Reading a nanobody interface on a glyoxylase-like hydrolase, one mutant at a time

The target is a glyoxylase-like metal-dependent hydrolase (beta-lactamase superfamily II) from Corynebacterium, and the binder is a nanobody.

Target sequence: MKIEGFTAGPFQANTYVVINGDRALVIDPGMSAYGPTMEIVEREGVTLEAVVLTHGHIDHVRDAAEFELPTYIHPDDEVMFDFSSKPMQEFAQIFAPAIPMMGLDTFKKPGDLRHVNDGETLEVAGLSFTVIHAPGHSPGCVIFKSNSELVAFTGDVIFAGSVGRTDVPLCSPEAMQRSLAGPVWDLADELTLLSGHGPATTMERERATNPYLREAKQASAH

Starting nanobody, numbered straight along the chain: QVQLVESGGGLVQAGGSLRLSCAASGSDLSLYNVGWYRQAPGKQRELVAVIYIDGLIIYADSVEGRSTISSDNAKNTVYLQLSSLKPEDTAVYYCNARGVRQNRITVNSRYWGQGTQVTVSS

Predicted starting complex, target first:
Amino acid sequence: MKIEGFTAGPFQANTYVVINGDRALVIDPGMSAYGPTMEIVEREGVTLEAVVLTHGHIDHVRDAAEFELPTYIHPDDEVMFDFSSKPMQEFAQIFAPAIPMMGLDTFKKPGDLRHVNDGETLEVAGLSFTVIHAPGHSPGCVIFKSNSELVAFTGDVIFAGSVGRTDVPLCSPEAMQRSLAGPVWDLADELTLLSGHGPATTMERERATNPYLREAKQASAH
Amino acid sequence: QVQLVESGGGLVQAGGSLRLSCAASGSDLSLYNVGWYRQAPGKQRELVAVIYIDGLIIYADSVEGRSTISSDNAKNTVYLQLSSLKPEDTAVYYCNARGVRQNRITVNSRYWGQGTQVTVSS
């Protein structure tokens, strides 16, 4: 397994191209991610087989439909493809200065959208992942934990030294606290965490030093 | 590519001490986060201690106050000093080196040694 990450768009979201021999998938192709993704695919001489989404925010999904591939997301975030929906209209009001950079005139739901749910195994491009539902930043936030390598794609659940914000539409600070104190806390020490923003980290480092993760765990320990 | 060789294990009485060494070749260990993990028969592998490139050191609760991790860059070696050893510390101890790159992560940048056995008799 070879992983190539890059930042894209005005929110500096991380996109990951995951390569397995001559097969590949892309994780969170957000704003302006299509071009750099296809440059990697072409340079490596691989076939891109799937789009895999950690959550439904525009900076992680904006280019997903451009690939015309099977696309995987948790069903609770599917509504985020519909910018006419009430939650996404509220989102647009909050982030109004960034709307011109989102490319909404060409943004569309992927034609082959598939669901992943907590505890399921996702098999794509000859790679196997366990799906871990960790809502809070969005209702459909998931972590994709590799079943063959010591790596997990954590989206916007947990970052190096921080966690995903819970003050935007559809978020839940209460769900985030439960996710951080439960399934996130229980991730194996040796996992490398590849998040939706910022640098790579490890589970043992974040368990020992992340103030938001530690606060969530302490709050659950009556 | 880096190759790791652990040494310093053996049989020791409870209350004793051992110093484990993780010697590297093929690359400079100062470019890696280096950790010690252990696995007893039938149990999951667990963290013992890790030293990060930025100098952060983390110890597992099970060895808190009884272990010290350190590095010697001139010898390309990371050490784990274990003291006040207990029968529960009996395990194979593994060294691990993990490279970190912001724009590219290759799974092959994660390296394990073959392990060294520590046996603590009562």

Nothing described here was made or tested in a laboratory; the structures and the binding effects are all computed predictions.

The starting design is the current lead. The first mutant carries one replacement in CDR3, N108V. In the lead, N108 has no lasting contact with the target. Is there any predicted binding benefit from N108V?

Result: Yes, a predicted benefit, and V108 is carried forward. The new side chain packs against the target's L194, and the binder's neighboring I105 now reaches the target's E4. A likely reason is that nonpolar valine suits a leucine better than polar asparagine does.

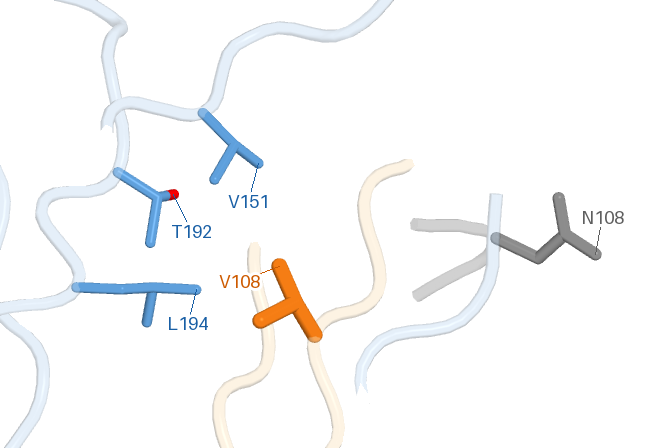
N108V beside the target's V151, T192 and L194, with the old side chain in gray, the new one in orange and the target's residues in blue. The close-ups each come from a single predicted structure, whose polar contacts are dashed; a bond that most other predictions lack is treated as absent in the text.

The next mutant has the replacement I58L in CDR2. I58 packs against the target's R205 and A208. Is the I58L variant predicted to bind the target more strongly?

Result: No, it appears comparable in the predictions, so the current lead stays as it is. L58 keeps both contacts and adds one with the target's E204. The two side chains are alike in size and greasiness, which probably explains the small effect.

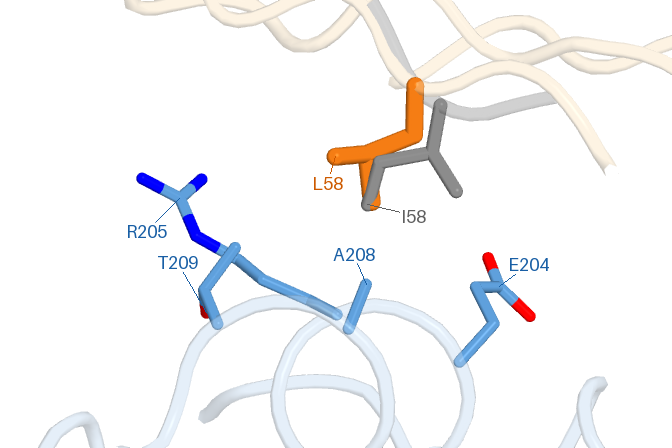
I58L beside the target's E204, R205, A208 and T209.

Now four replacements arrive together: Y52L, L56F and I58N in CDR2, and I105M in CDR3. In the lead, Y52 hydrogen-bonds to the target's T202 and E204 and packs on R205. L56 also packs on R205, I58 on R205 and A208, and I105 on E4. Should this combination be considered a gain-of-binding variant?

Result: No, it is predicted to lose binding, by a wide margin, and the lead is kept. The model gives no trustworthy placement for this mutant, so its new contacts are unknown and the blame cannot be divided. One plausible factor is that leucine at 52 cannot make tyrosine's hydrogen bonds.

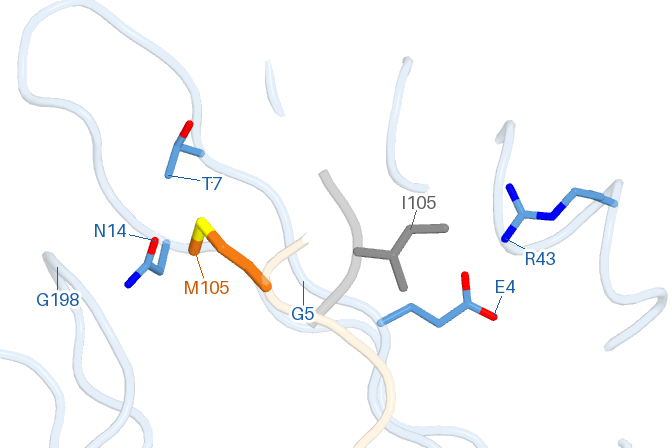
I105M, with the variant laid onto the earlier design's pose, near the target's E4, G5, T7, N14, R43 and G198.

Another mutant combines Y52W and I58D in CDR2 with V107A in CDR3. Y52 and I58 hold the contacts just described, while V107 only grazes the target's I3. How should this variant be ranked against the current lead in predicted binding?

Result: Far below the reference, so nothing is carried forward. Again the pose is too uncertain to read, and the three effects cannot be separated. Tryptophan is aromatic like tyrosine but bulkier, so it may not fit the same space.

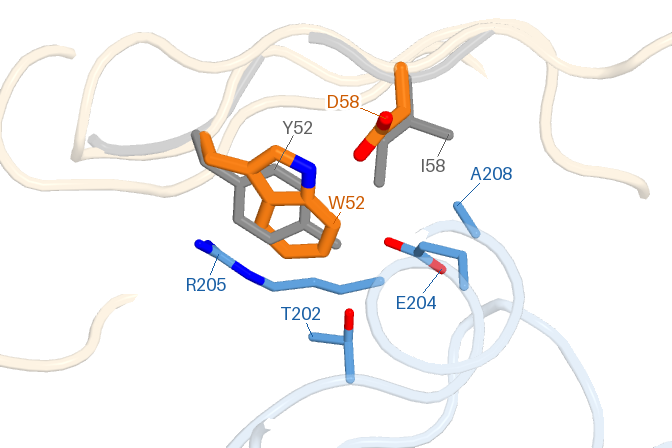
Y52W and I58D, with the variant laid onto the earlier design's pose, near the target's T202, E204, R205 and A208.

The next pair sits in CDR3: T106I and V107D. T106 brushes the target's I3, E4, G5 and L194, and V107 still only grazes I3. Is any binding penalty predicted from T106I with V107D?

Result: None; it's a predicted bonus, and a large one. Both replacements join the lead. I106 packs on the target's I3, Y16 and L194 and pairs with I3 backbone to backbone. D107 makes no lasting contact. Elsewhere, the binder's R101 side chain hydrogen-bonds to the backbone of G5, and R104 pairs with G5 through its backbone, though it also comes near the like-charged R43. Y37 loses its hydrogen bond to E204, V100 its contact with A200, and V108 its packing on L194. Greasy isoleucine among nonpolar neighbors is a likely contributor, but the pair was not tried apart.

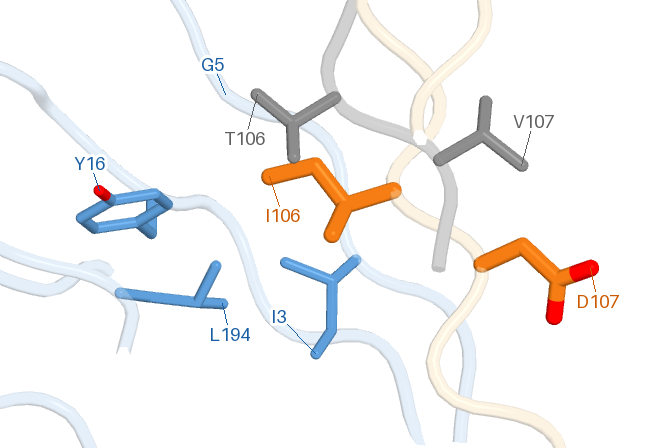
T106I and V107D near the target's I3, G5, Y16 and L194.

Position 52 in CDR2 now changes alone, with Y52H. Y52 still hydrogen-bonds to the target's T202 and E204 and packs on R205. Is there any predicted binding benefit from Y52H?

Result: None. It's a predicted liability, and Y52 stays. H52 keeps a hydrogen bond to E204 and packs there, but its contacts with T202 and R205 are gone. The binder's I58 gains packing on E204, while V108 loses T192. Histidine's smaller side chain probably covers less of this patch.

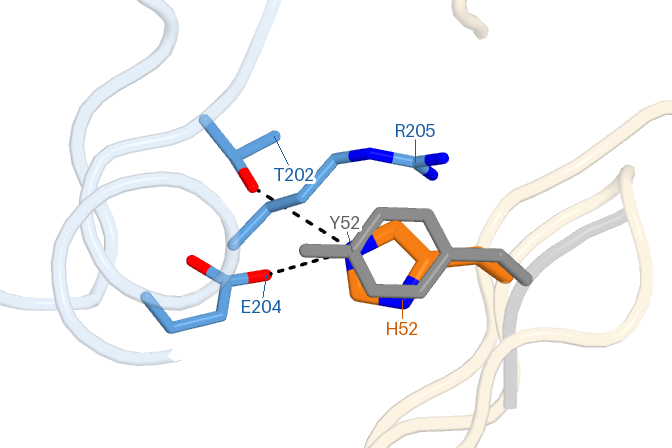
Y52H near the target's T202, E204 and R205.

Three replacements come next: D54Q in CDR2, with R101Y and R110T in CDR3. D54 forms a salt bridge with the target's R205. R101's side chain hydrogen-bonds to the backbone of G5. R110 hydrogen-bonds to the backbone of L150 and E190 and to T192, and also packs on L150. Is this variant predicted to bind the target more strongly?

Result: No, it appears to bind more weakly in the predictions, and the lead is unchanged. Q54 has no lasting contact, Y101 only skims G5 and A200, and T110 keeps just the packing on L150. New contacts from the binder's Y37 and V50 to E204, and from L47's backbone to D189, do not make up for this; V108 also loses T192. Uncharged glutamine cannot form a salt bridge, which may be part of the cost.

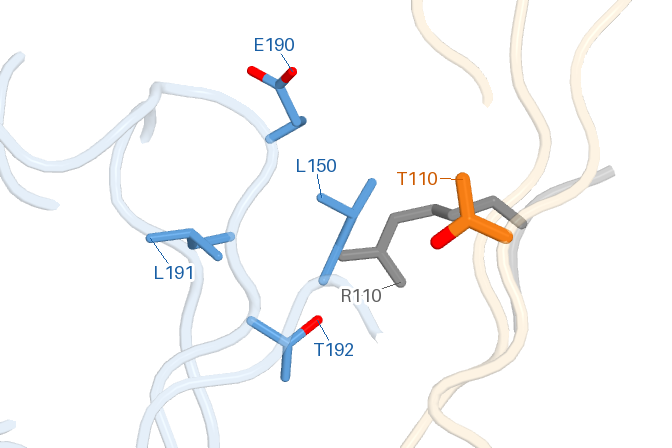
R110T near the target's L150, E190, L191 and T192.

This mutant joins Y52W and D54Y in CDR2 with R101Q and V108R in CDR3. Y52, D54 and R101 hold the contacts already described, and V108 packs on the target's I3, V151 and T192. Should it be considered a gain-of-binding variant?

Result: No, it is predicted to lose binding heavily, and all four replacements are dropped. No reliable pose comes back, so no single change can be blamed. Tyrosine at 54 does remove the negative charge that pairs with R205, a plausible part of the loss.

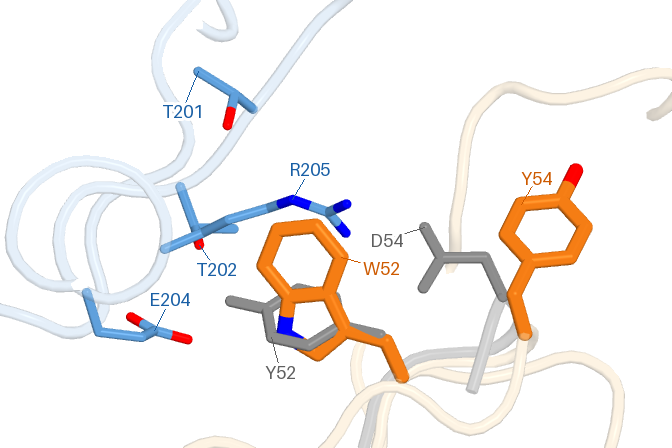
Y52W and D54Y, with the variant laid onto the earlier design's pose, near the target's T201, T202, E204 and R205.

Next come V50P and I58S in CDR2, with R104E and R110P in CDR3. V50 lightly touches the target's E204, and I58 packs on R205 and A208. R104 forms a salt bridge with E39, pairs with G5 through its backbone, and lies near R43. R110 holds its hydrogen bonds to L150, E190 and T192. How should this variant be ranked against the current lead in predicted binding?

Result: Far below the reference, so the lead stands. The model cannot settle on a pose, and the causes remain tangled. Glutamate at 104 would swap an attraction to E39 for a repulsion, which may contribute.

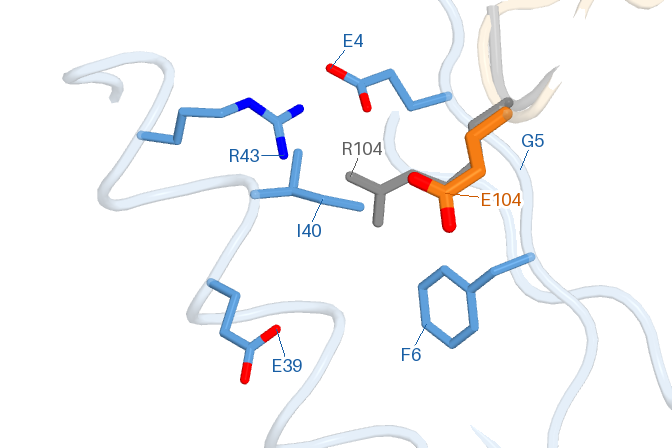
R104E near the target's E4, G5, F6, E39, I40 and R43.

Two replacements follow: V50L in CDR2 and I106R in CDR3. V50 has only its light touch on the target's E204, whereas I106 packs on I3, Y16 and L194 and pairs with the backbone of I3. Is any binding penalty predicted from V50L with I106R?

Result: Yes, a large predicted penalty, and neither is kept. The pose is unreliable, so the new contacts are unknown. A charged arginine in I106's largely nonpolar surroundings is a likely problem, though V50L may share the blame.

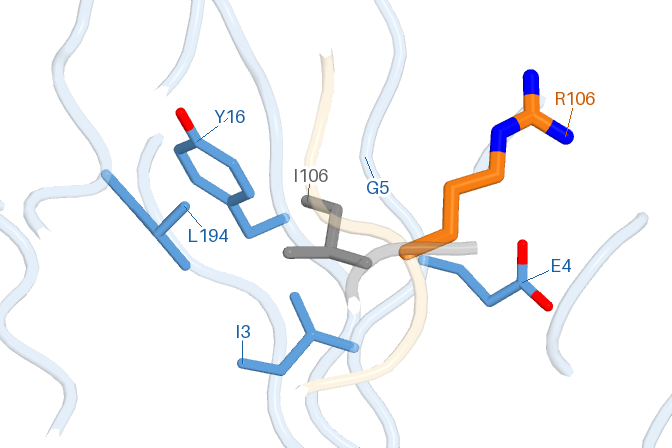
I106R near the target's I3, E4, G5, Y16 and L194.

Position 50 is now tested alone, with V50M in CDR2. V50 still just touches the target's E204. Is there any predicted binding benefit from V50M?

Result: None. It's a predicted liability, and V50 remains. M50 touches E204 as lightly as before. The binder's R98 gains packing on E190, but V108 loses its packing on I3 and T192. Methionine is larger than valine, yet the contacts at position 50 do not themselves explain the drop.

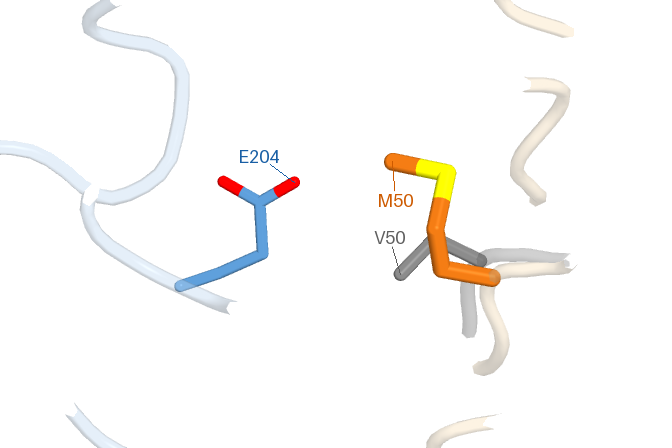
V50M near the target's E204.

The following mutant has I53L in CDR2, with N103G and I105T in CDR3. I53 and N103 have no lasting contact with the target, and I105 packs on E4. Is this variant predicted to bind the target more strongly?

Result: Yes, it appears to bind more strongly in the predictions, and all three replacements join the lead. T105 now hydrogen-bonds to the target's E4, and the binder's I58 gains packing on E204. L53 and G103 still make no lasting contact. Threonine's polar group suits a charged glutamate, a likely help, though the three were never separated.

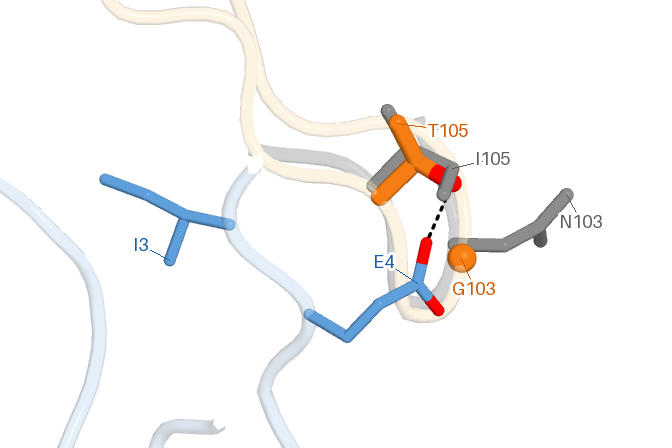
I105T and N103G near the target's I3 and E4.

Four CDR3 replacements come together: R98F, V100L, R101S and Q102D. R98 forms a salt bridge with the target's E204, and R101's side chain hydrogen-bonds to the backbone of G5. V100 and Q102 have no lasting contact. Should this combination be considered a gain-of-binding variant?

Result: Yes, it is predicted to gain binding, and all four are carried forward. F98 packs on the target's T202, and L100 on T201 and T202. S101 only grazes A200, and D102 touches nothing lasting. Elsewhere, Y37 packs on D189 and regains its hydrogen bond to E204, while L56 reaches T209. In exchange, L47 and I58 lose packing on E204, and R110 loses its hydrogen bond to T192. The larger nonpolar side chains at 98 and 100 probably help cover the threonines, but credit belongs to the group.

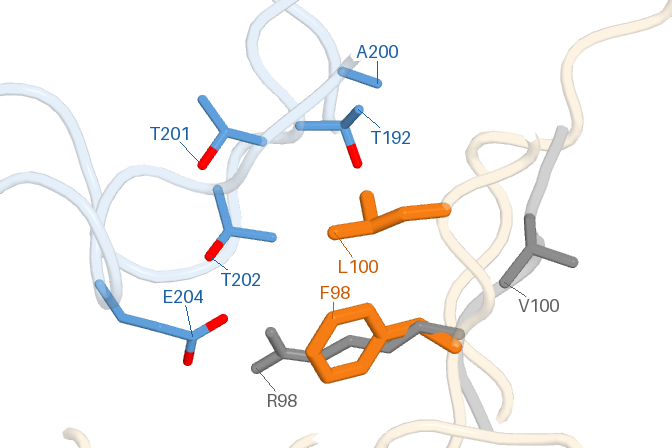
R98F and V100L near the target's T192, A200, T201, T202 and E204.

The next mutant carries D54E and L56H in CDR2 and R104I in CDR3. D54 forms a salt bridge with the target's R205, and L56 packs on R205 and T209. R104 forms salt bridges with E4 and E39, packs on I40, pairs with G5 through its backbone, and sits near R43. How should this variant be ranked against the current lead in predicted binding?

Result: Far below the reference, so the lead is kept. E54 retains the salt bridge, but H56 barely reaches R205 and T209, and I104 keeps only the backbone pairing with G5. The binder's Y37 shifts its packing from D189 to E204. Uncharged isoleucine cannot replace arginine's salt bridges, a likely part of the loss, though L56H may add to it.

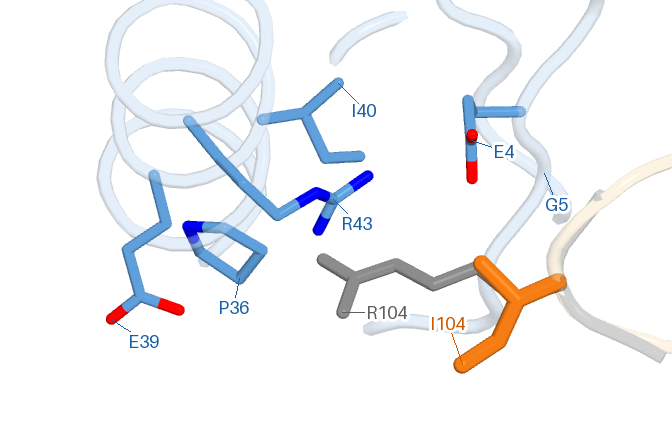
R104I near the target's E4, G5, P36, E39, I40 and R43.

That ends the trials. The overall best is the lead that gained R98F, V100L, R101S and Q102D, on top of N108V, T106I, V107D, I53L, N103G and I105T. It is predicted to bind far better than the starting design.

Final nanobody sequence: QVQLVESGGGLVQAGGSLRLSCAASGSDLSLYNVGWYRQAPGKQRELVAVIYLDGLIIYADSVEGRSTISSDNAKNTVYLQLSSLKPEDTAVYYCNAFGLSDGRTIDVSRYWGQGTQVTVSS

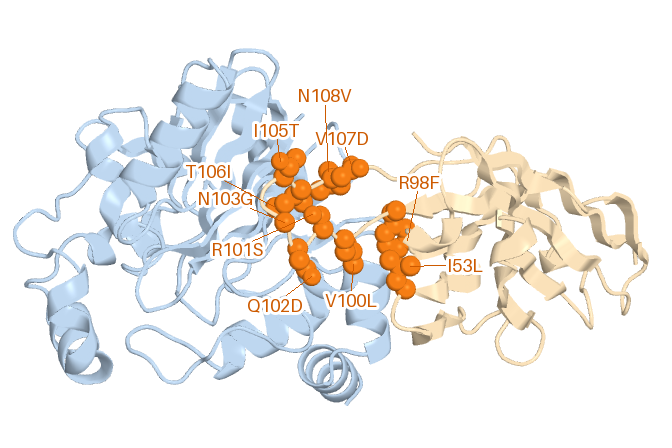
The whole final complex, with the target in pale blue, the binder in pale orange, and the side chains that differ from the start as orange spheres.

What does this target want from a binder? Around its R205, E204 and T202, the predictions favor tyrosine at 52, since histidine alone does worse and the mutants with leucine or tryptophan do far worse. They also favor an acid at 54 to pair with R205; aspartate is the safe choice, as glutamate keeps the salt bridge but appears only in a losing group. A greasy side chain suits 58, where isoleucine and leucine are level, and leucine is the best supported at 56. Valine is preferred at 50. F98 and L100 look useful over T201 and T202, but only as part of their group.

At the target's I3, Y16 and L194, the predictions favor isoleucine at 106 and valine at 108. Beside them, arginine at 104 suits the acidic E4 and E39, and threonine at 105 can hydrogen-bond to E4. Arginine at 110 is worth keeping for E190 and L150, although its replacements were tried only alongside others. Position 101 seems freer, because the final design does without the arginine's hydrogen bond to G5.

The choices to avoid are charge in the greasy patch at 106 and 108, loss of positive charge at 104, and loss of the acid at 54. Most of these warnings come from mutants with several replacements, so they are best held as leanings, not rules.